# Swapping side chains on a nanobody against a phage DNA-binding protein

The target was the single-stranded DNA-binding protein of Bacillus phage PZA.

Target sequence: MENTNIVKATFDTETLEGQIKIFNAQTGGGQSFKNLPDGTIIEATAIAQYKQVSDTYGDAKEETVTTIFAADGSLYSAISKTVAEAASDLIDLVTRHKLETFKVKVVQGTSSKGNVFFSLQLSL

Starting nanobody, numbered sequentially along the chain: QVQLVESGGALVQPGGSLRLSCAASGFTSDSNLVRWYRQAPGKEREWVAGIQIKLDFTKYEDSVKGRFTISRDDARNTVYLQMNSLKPEDTAVYYCAKGERSLDFLFRWYWGQGTQVTVSS

Modelled complex:
């Protein structure tokens, strides 16, 4: 069940090391990168997407969490569709090009409906 | 039937103290991961502090280290957050969350409905 809850990752999630990364992301504390200033650069070694359940008095919701693993050991997470879509693309790019480290830029933007949203970009 | 109830939120002056409580009922798991989160107006919910009860291990977000302390009363199934030297930027709704984990199942966070802390001069 835990292994089937991983959506995507930039690392092999079936190794012990990969499972430890997911375990730490699920159980560890961390910041929402939506509270970081626009333009913040995170020096990252990995990104993962995994499912969890949030339950408030029986109102249970399945969520997809995006976690960025920073080189300094910090974890940055968010639960949003725009972040999840950007992260999915970044995971594919990082994996295809076998990047071991990479810079992730936190970007604030405005949707076509005028709502403020957050997304992620790779930075050079 | 699982329930978490936060209490103890209040209006307090800068420099003041509050103790929040998180009372849990209906849990059947041996996993005792408890976290405090807060959500200020216009911001995403952010992690503040946590305890892994079996390991007697606590962690704090940098801006609250030295000011906030987690403690517990296992007989009452309650975790506390002692907040000292409160600042206006600590104003938020505070939530407790209790995590249950099994290697074979989805990880699940149970949440309370929150308690309001307001720090204003």
């Amino acid at each position: 069940m835990e292994n089937t809850n991983i959506v995507k990752a930039t690392f092999d999630t079936e190794t012990l090391e990969g499972q430890i990364k997911i375990f730490n992301a699920q159980t560890g504390g961390g910041q929402s990168f939506k509270n970081l200033p626009d333009g913040t650069i995170i020096e990252a070694t990995a990104i993962a997407q995994y499912k969890q359940v949030s339950d408030t008095y029986g109102d249970a919701k399945e969520e997809t969490v995006t976690t960025i693993f920073a080189a300094d050991g910090s974890l940055y997470s968010a639960i949003s569709k725009t972040v999840a879509e950007a992260a999915s693309d970044l995971i594919d790019l990082v994996t295809r090009h076998k990047l071991e480290t990479f810079k992730v830029k936190v970007v604030q933007g405005t949707s076509s409906k005028g709502n403020v949203f957050f997304s992620l970009q790779l930075s050079l | 039937q699982v329930q978490l109830v936060e209490s103890g939120g209040a209006l307090v002056q800068p420099g003041g103290s509050l103790r929040l409580s998180c009372a849990a009922s209906g849990f059947t798991s041996d996993s005792n991961l408890v976290r405090w989160y807060r959500q200020a107006p216009g911001k995403e919910r952010e992690w503040v502090a946590g305890i892994q009860i079996k390991l007697d291990f606590t962690k704090y977000e940098d801006s609250v280290k030295g000011r906030f302390t987690i403690s517990r009363d296992d007989a009452r199934n309650t975790v506390y957050l002692q907040m000292n030297s409160l600042k206006p930027e600590d104003t938020a709704v505070y939530y407790c969350a209790k995590g249950e984990r099994s290697l074979d199942f989805l990880f699940r966070w149970y949440w309370g409905q929150g308690t309001q802390v307001t720090v204003s001069s």

All structures and effects on binding were computed, not measured, and reflect how a structure prediction model judged the interface.

## 1. Leu103 to Glu and Arg108 to Tyr

Swapping Leu103 to Glu and Arg108 to Tyr, both in the binder's CDR3 loop, left the ranking about level, so the starting design remained the running best. Leu103 had made no lasting contact, and Glu only grazed target Met1. Tyr108 still rested against target Val53 but gave up the arginine's salt bridge to target Asp55, which suggested that this charge pair was dispensable.

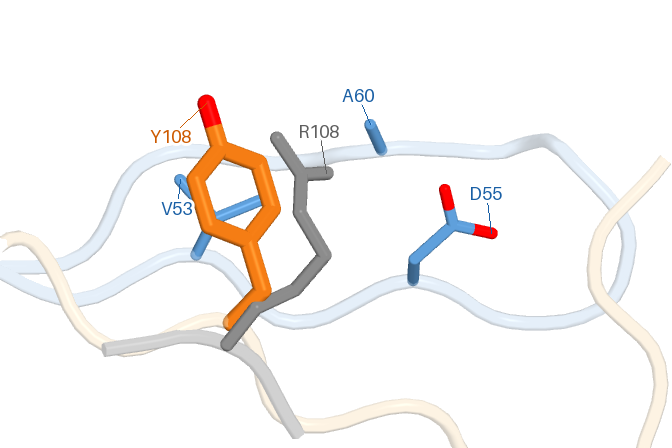
Arg108 to Tyr beside target Val53, Asp55 and Ala60, with the old side chain gray, the new one orange and target residues blue. Each close-up shows one of several predicted models, with close polar atoms joined by dashes; the text follows the consensus of the predictions, so the two can differ.

## 2. Phe107 to Leu

With Phe107 to Leu in CDR3, the variant ranked worse and was dropped. Phe107 had leaned on target Thr27 while its backbone hydrogen-bonded to that of target Val53. The new complex could not be modelled reliably, so its contacts offered no explanation.

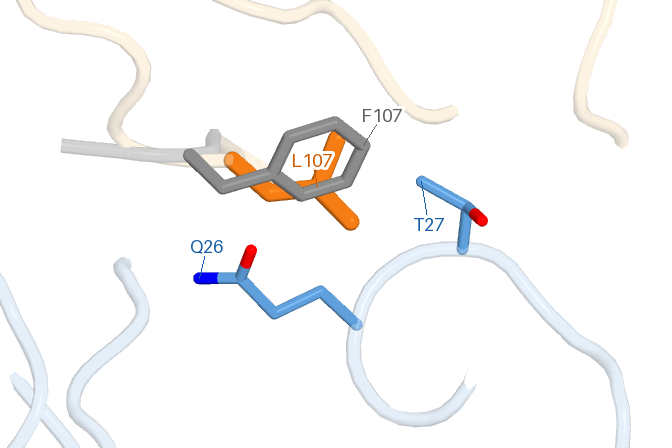
Phe107 to Leu, with target Gln26 and Thr27.

## 3. Ser102 to Leu

Ser102 to Leu in CDR3 ranked better, giving a new running best. Neither residue touched the target consistently, so the benefit was presumably indirect, perhaps through the loop's shape. Nearby, binder Phe105 gained contacts with target Ile6 and Gln19, and binder Asp104 gained a backbone hydrogen bond to target Asn3, although binder Arg101 lost its bond to target Gln26.

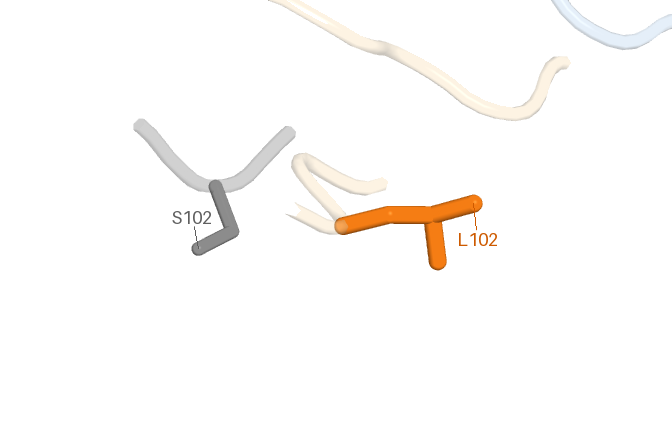
Ser102 to Leu, with the old binder laid onto the new pose and no target residue near enough to draw.

## 4. Asp104 to Leu and Phe107 to Leu

Together, the CDR3 swaps Asp104 to Leu and Phe107 to Leu were predicted to be advantageous, and both were carried forward. Asp104 had made backbone hydrogen bonds to target Asn3 and Asn5; Leu104 instead lay against Phe23 in a target helix, joined there by binder Arg101. Leu107 lost target Thr27 but kept Gln26 and the backbone pairing with Val53.

Covering an aromatic ring with a nonpolar side chain was a plausible source of the gain. However, neither swap was tested alone on this background, so the credit belonged to the pair.

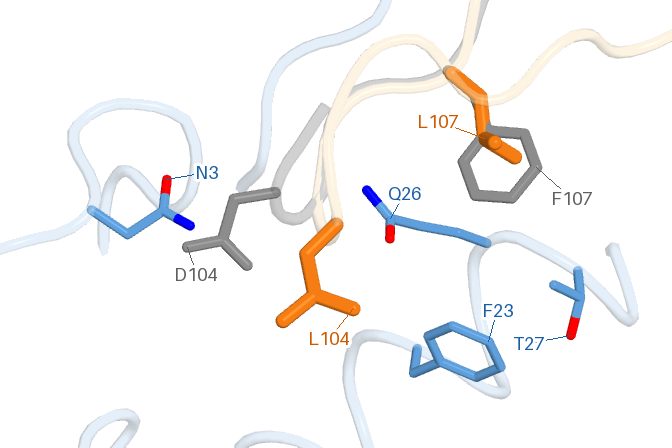
Asp104 to Leu and Phe107 to Leu, with target Asn3, Phe23, Gln26 and Thr27.

## 5. Leu33 to Ile and Leu104 to Gly

The variant combining Leu33 to Ile in CDR1 with Leu104 to Gly in CDR3 ranked worse and was set aside. Ile33 touched target Thr27, as Leu had. Gly104, lacking a side chain, traded target Phe23 for backbone hydrogen bonding to Asn5, and binder Phe105 lost target Ile6 and Ile22. Poorer hydrophobic packing was a likely cause, though the swaps were not separated.

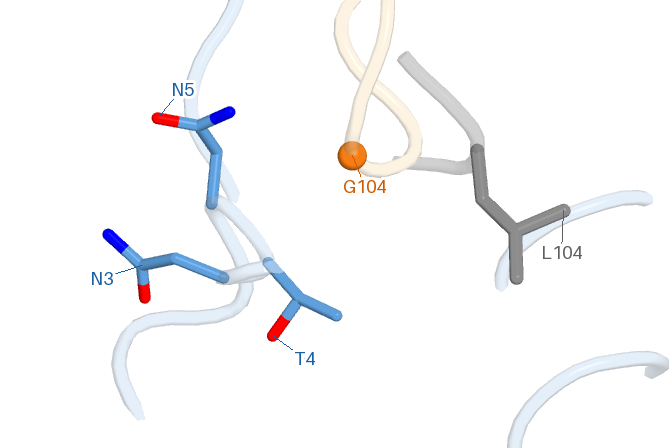
Leu104 to Gly near target Asn3, Thr4 and Asn5, with the old binder laid onto the new pose.

## 6. Arg35 to Tyr

Arg35 to Tyr in CDR1 was predicted to be tolerated, leaving the running best in place. Arginine had hydrogen-bonded to the backbone of target Gln26 and Thr27. Tyrosine kept the bond to Thr27 and also packed against that residue, apparently an even trade.

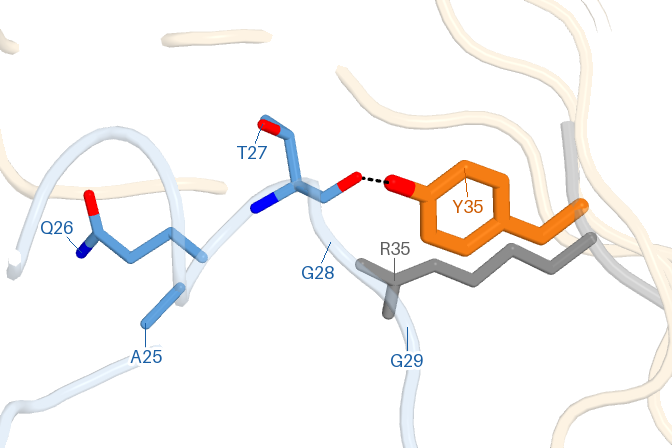
Arg35 to Tyr beside the target stretch from Ala25 to Gly29.

## 7. Leu107 to Met

Changing Leu107 to Met in CDR3 made little difference to the ranking, and leucine stayed. Methionine, similarly sized and nonpolar, preserved both the packing against target Gln26 and the backbone pairing with target Val53. New hydrogen bonds from binder Glu46 to target Ser32 brought no evident benefit.

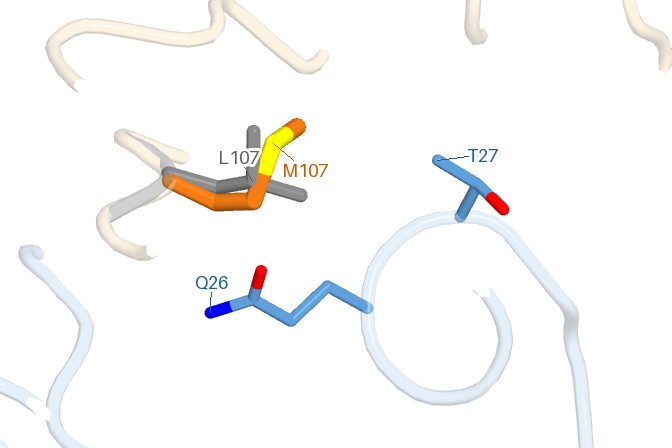
Leu107 to Met, with target Gln26 and Thr27.

## 8. Arg35 to Gln

With Arg35 to Gln in CDR1, the variant ranked better and became the running best. Glutamine retained the hydrogen bond to the backbone of target Thr27 and lost the one to Gln26. A shorter, neutral side chain can be easier to bury than arginine, but no new contact accounted for the gain.

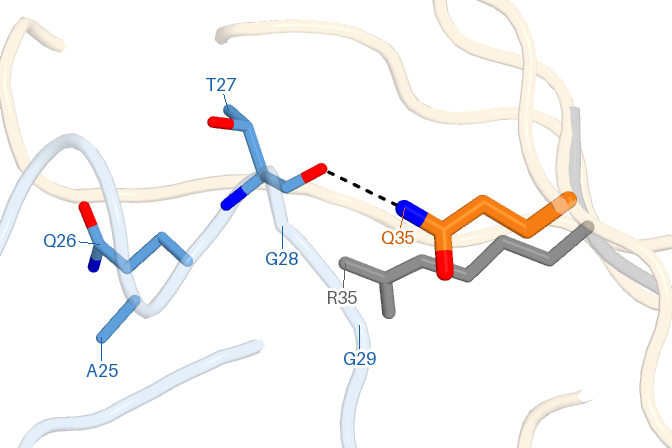
Arg35 to Gln beside target Ala25 through Gly29.

## 9. Leu106 to Tyr

The CDR3 swap Leu106 to Tyr ranked about the same and was not kept. Tyrosine preserved leucine's contacts with target Asn5, Lys51 and Gln52, reached Val53 and hydrogen-bonded to Glu62. Meanwhile, the salt bridge from binder Glu44 to target Lys34 disappeared. More contacts at one position did not add up to a better predicted interface.

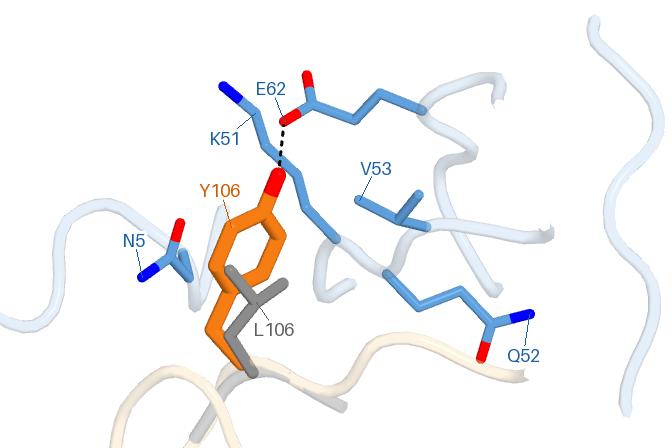
Leu106 to Tyr among target Asn5, Lys51, Gln52, Val53 and Glu62.

## 10. Arg108 to Val

Arg108 to Val in CDR3 probably ranked worse, so arginine was retained. Valine still touched target Val53 but lost the packing and salt bridge with Asp55, and binder Glu44 lost its bonds to target Lys34 and Asn35. Since the Tyr108 variant had given up Asp55 without apparent cost, any penalty might have reflected valine's small, branched shape more than the missing charge.

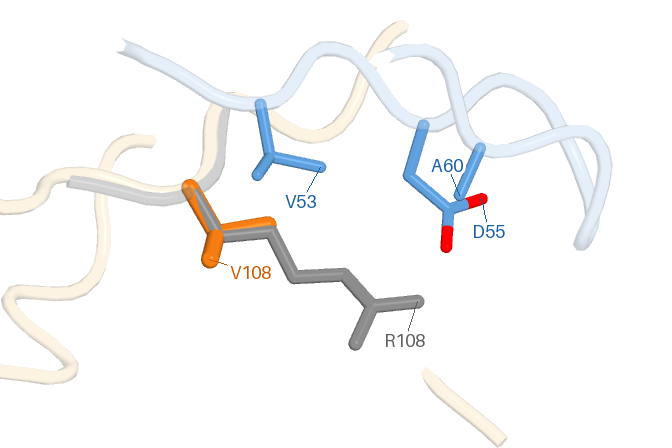
Arg108 to Val, with target Val53, Asp55 and Ala60.

## 11. Phe105 to Asn

Swapping Phe105 to Asn in CDR3 was predicted to be slightly damaging, and the running best stood. The ring had nestled among target Asn3, Ile6, Gln19, Ile22 and Phe23. Asparagine still touched Asn3 and Ile6 and hydrogen-bonded to Asn3 and Gln19, but no longer reached Ile22 or Phe23. The polar bonds may have partly repaid the lost hydrophobic packing.

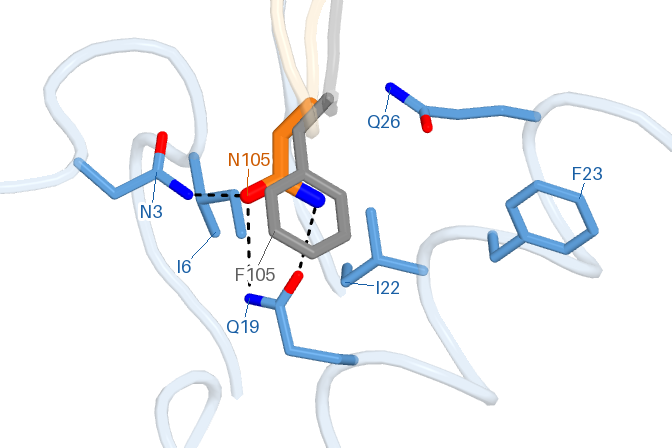
Phe105 to Asn among target Asn3, Ile6, Gln19, Ile22, Phe23 and Gln26.

## 12. Arg101 to Thr and Leu107 to Trp

Pairing Arg101 to Thr with Leu107 to Trp in CDR3 gave a variant that ranked worse and was discarded. Tryptophan kept leucine's contacts and added target Thr27. Threonine lost the arginine's contact with target Phe23, from which binder Leu104 and Phe105 also withdrew. The bulky indole or the branched threonine might have distorted the loop, but neither could be singled out.

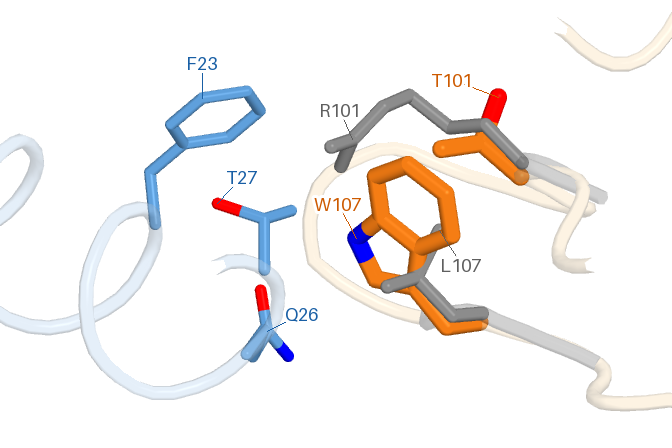
Arg101 to Thr and Leu107 to Trp, with target Phe23, Gln26 and Thr27.

## 13. Gln35 to Val

Gln35 to Val in CDR1 was predicted to be tolerated but was not adopted. Valine only brushed target Thr27, and its side chain could not replace glutamine's hydrogen bond to that residue's backbone. This bond therefore seemed to contribute little.

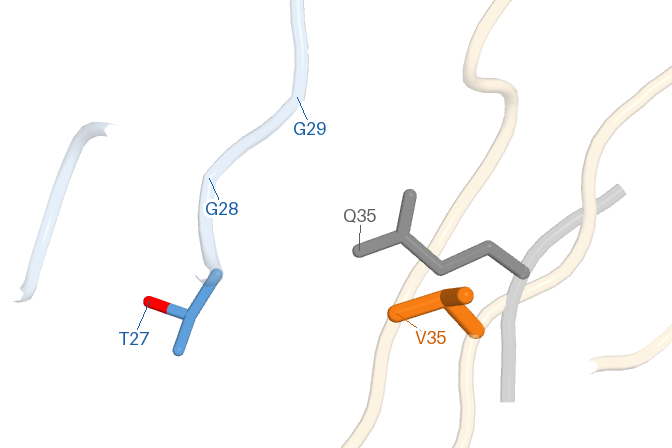
Gln35 to Val, with target Thr27, Gly28 and Gly29.

## 14. Arg101 to Gln

After the CDR3 swap Arg101 to Gln, the ranking hardly moved and the running best was unchanged. Glutamine made no stable contact, and target Phe23 lost its packing with binder positions 101, 104 and 105. The same losses had occurred in variant 12, so uncovering Phe23 could not by itself explain that setback.

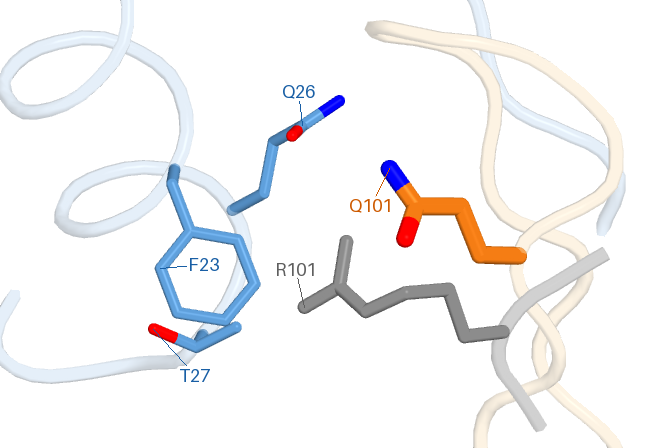
Arg101 to Gln, with target Phe23, Gln26 and Thr27.

## 15. Tyr110 to Asn

Tyr110 to Asn, at the end of CDR3, ranked on a par with the running best and was not carried forward. Tyrosine had lain against target Asp55, which asparagine scarcely reached. An aromatic ring thus appeared unnecessary here.

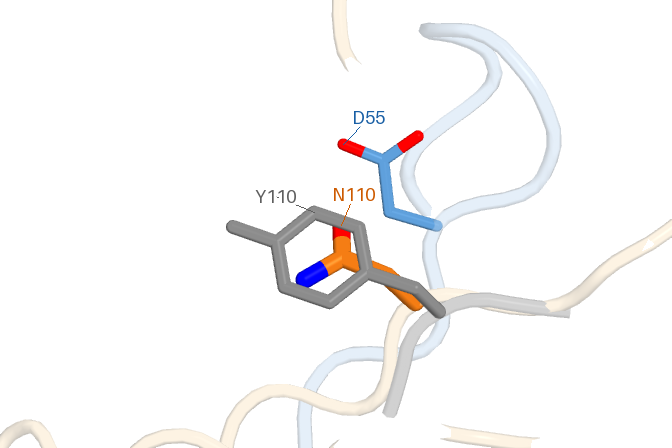
Tyr110 to Asn beside target Asp55.

## 16. Leu104 to Ser and Tyr110 to Glu

The variant carrying Leu104 to Ser and Tyr110 to Glu in CDR3 ranked far worse and was rejected. Serine exchanged packing against target Met1 and Phe23 for backbone hydrogen bonds to Thr4 and Asn5, while binder Phe105 lost target Gln19, Ile22 and Phe23. Glu110 placed a negative charge next to target Asp55. Lost packing and charge repulsion could both have contributed, in unknown shares.

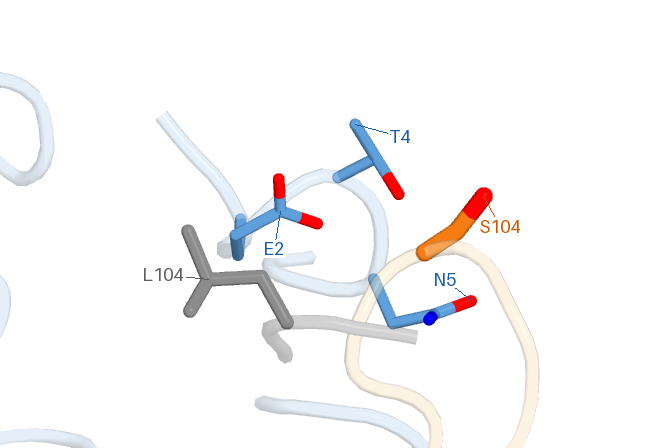
Leu104 to Ser near target Glu2, Thr4 and Asn5, with the old binder laid onto the new pose.

## 17. Gln35 to Arg and Phe57 to Leu

Gln35 to Arg in CDR1 and Phe57 to Leu in CDR2 were jointly predicted to be tolerated, and neither was kept. Arginine again bonded to the backbone of target Gln26 as well as Thr27, while binder position 57 made no steady contact in either form. Target Lys34 lost its salt bridge with binder Glu44 and lay near the like charges of binder Arg38 and Lys43. These contacts did not explain why undoing an earlier gain had no clear cost.

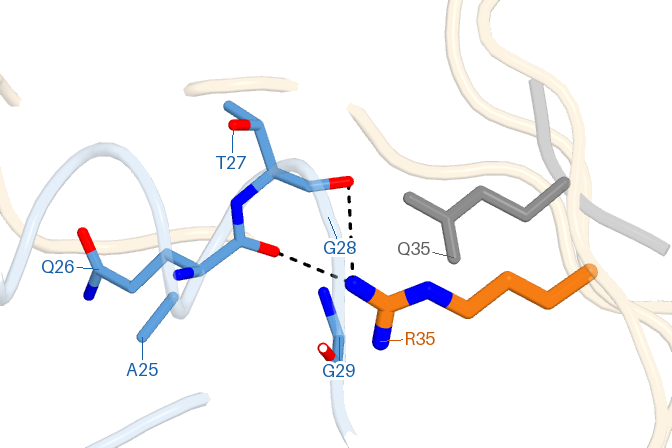
Gln35 to Arg beside target Ala25 through Gly29.

## The overall best design

The best design came from variant 8 and carried Arg35 to Gln, Ser102 to Leu, Asp104 to Leu and Phe107 to Leu. It ranked far better than the start, and its interface was predicted with moderate confidence.

Final sequence: QVQLVESGGALVQPGGSLRLSCAASGFTSDSNLVQWYRQAPGKEREWVAGIQIKLDFTKYEDSVKGRFTISRDDARNTVYLQMNSLKPEDTAVYYCAKGERLLLFLLRWYWGQGTQVTVSS

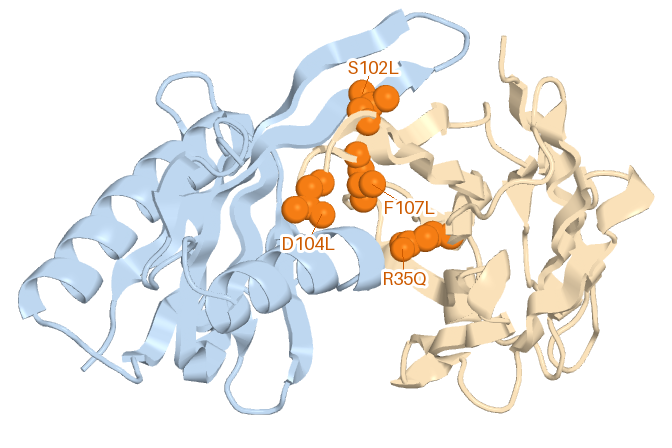
The whole final complex, with the target pale blue, the binder pale orange and side chains that differ from the start as orange spheres.

## What this target wants from a binder

The predictions favored a binder that paired its backbone, through Leu107, Trp109 and Trp111, with the target strand at Val53 and Asp55. At binder position 107, a medium nonpolar side chain, Leu or Met, suited the loop once Leu102 and Leu104 were present, although Leu had ranked worse without them.

They also favored hydrophobic residues earlier in CDR3: Leu102, apparently acting indirectly, Leu104 against target Met1 and Phe23, and Phe105 between the target's N-terminal loop and helix. Binder position 108 seemed to prefer a large side chain, Arg or Tyr. At binder position 35, Gln or Val served well, though the advantage over Arg was inconsistent. Framework contacts, including binder Glu44 with target Lys34, were never tested by a direct swap.

The predictions argued mildly against Asn105 and tentatively against Val108 in the binder. They also disfavored variants with Gly or Ser at 104, Thr101 with Trp107, or an acidic residue at 110 facing target Asp55, although each of these warnings came from paired swaps.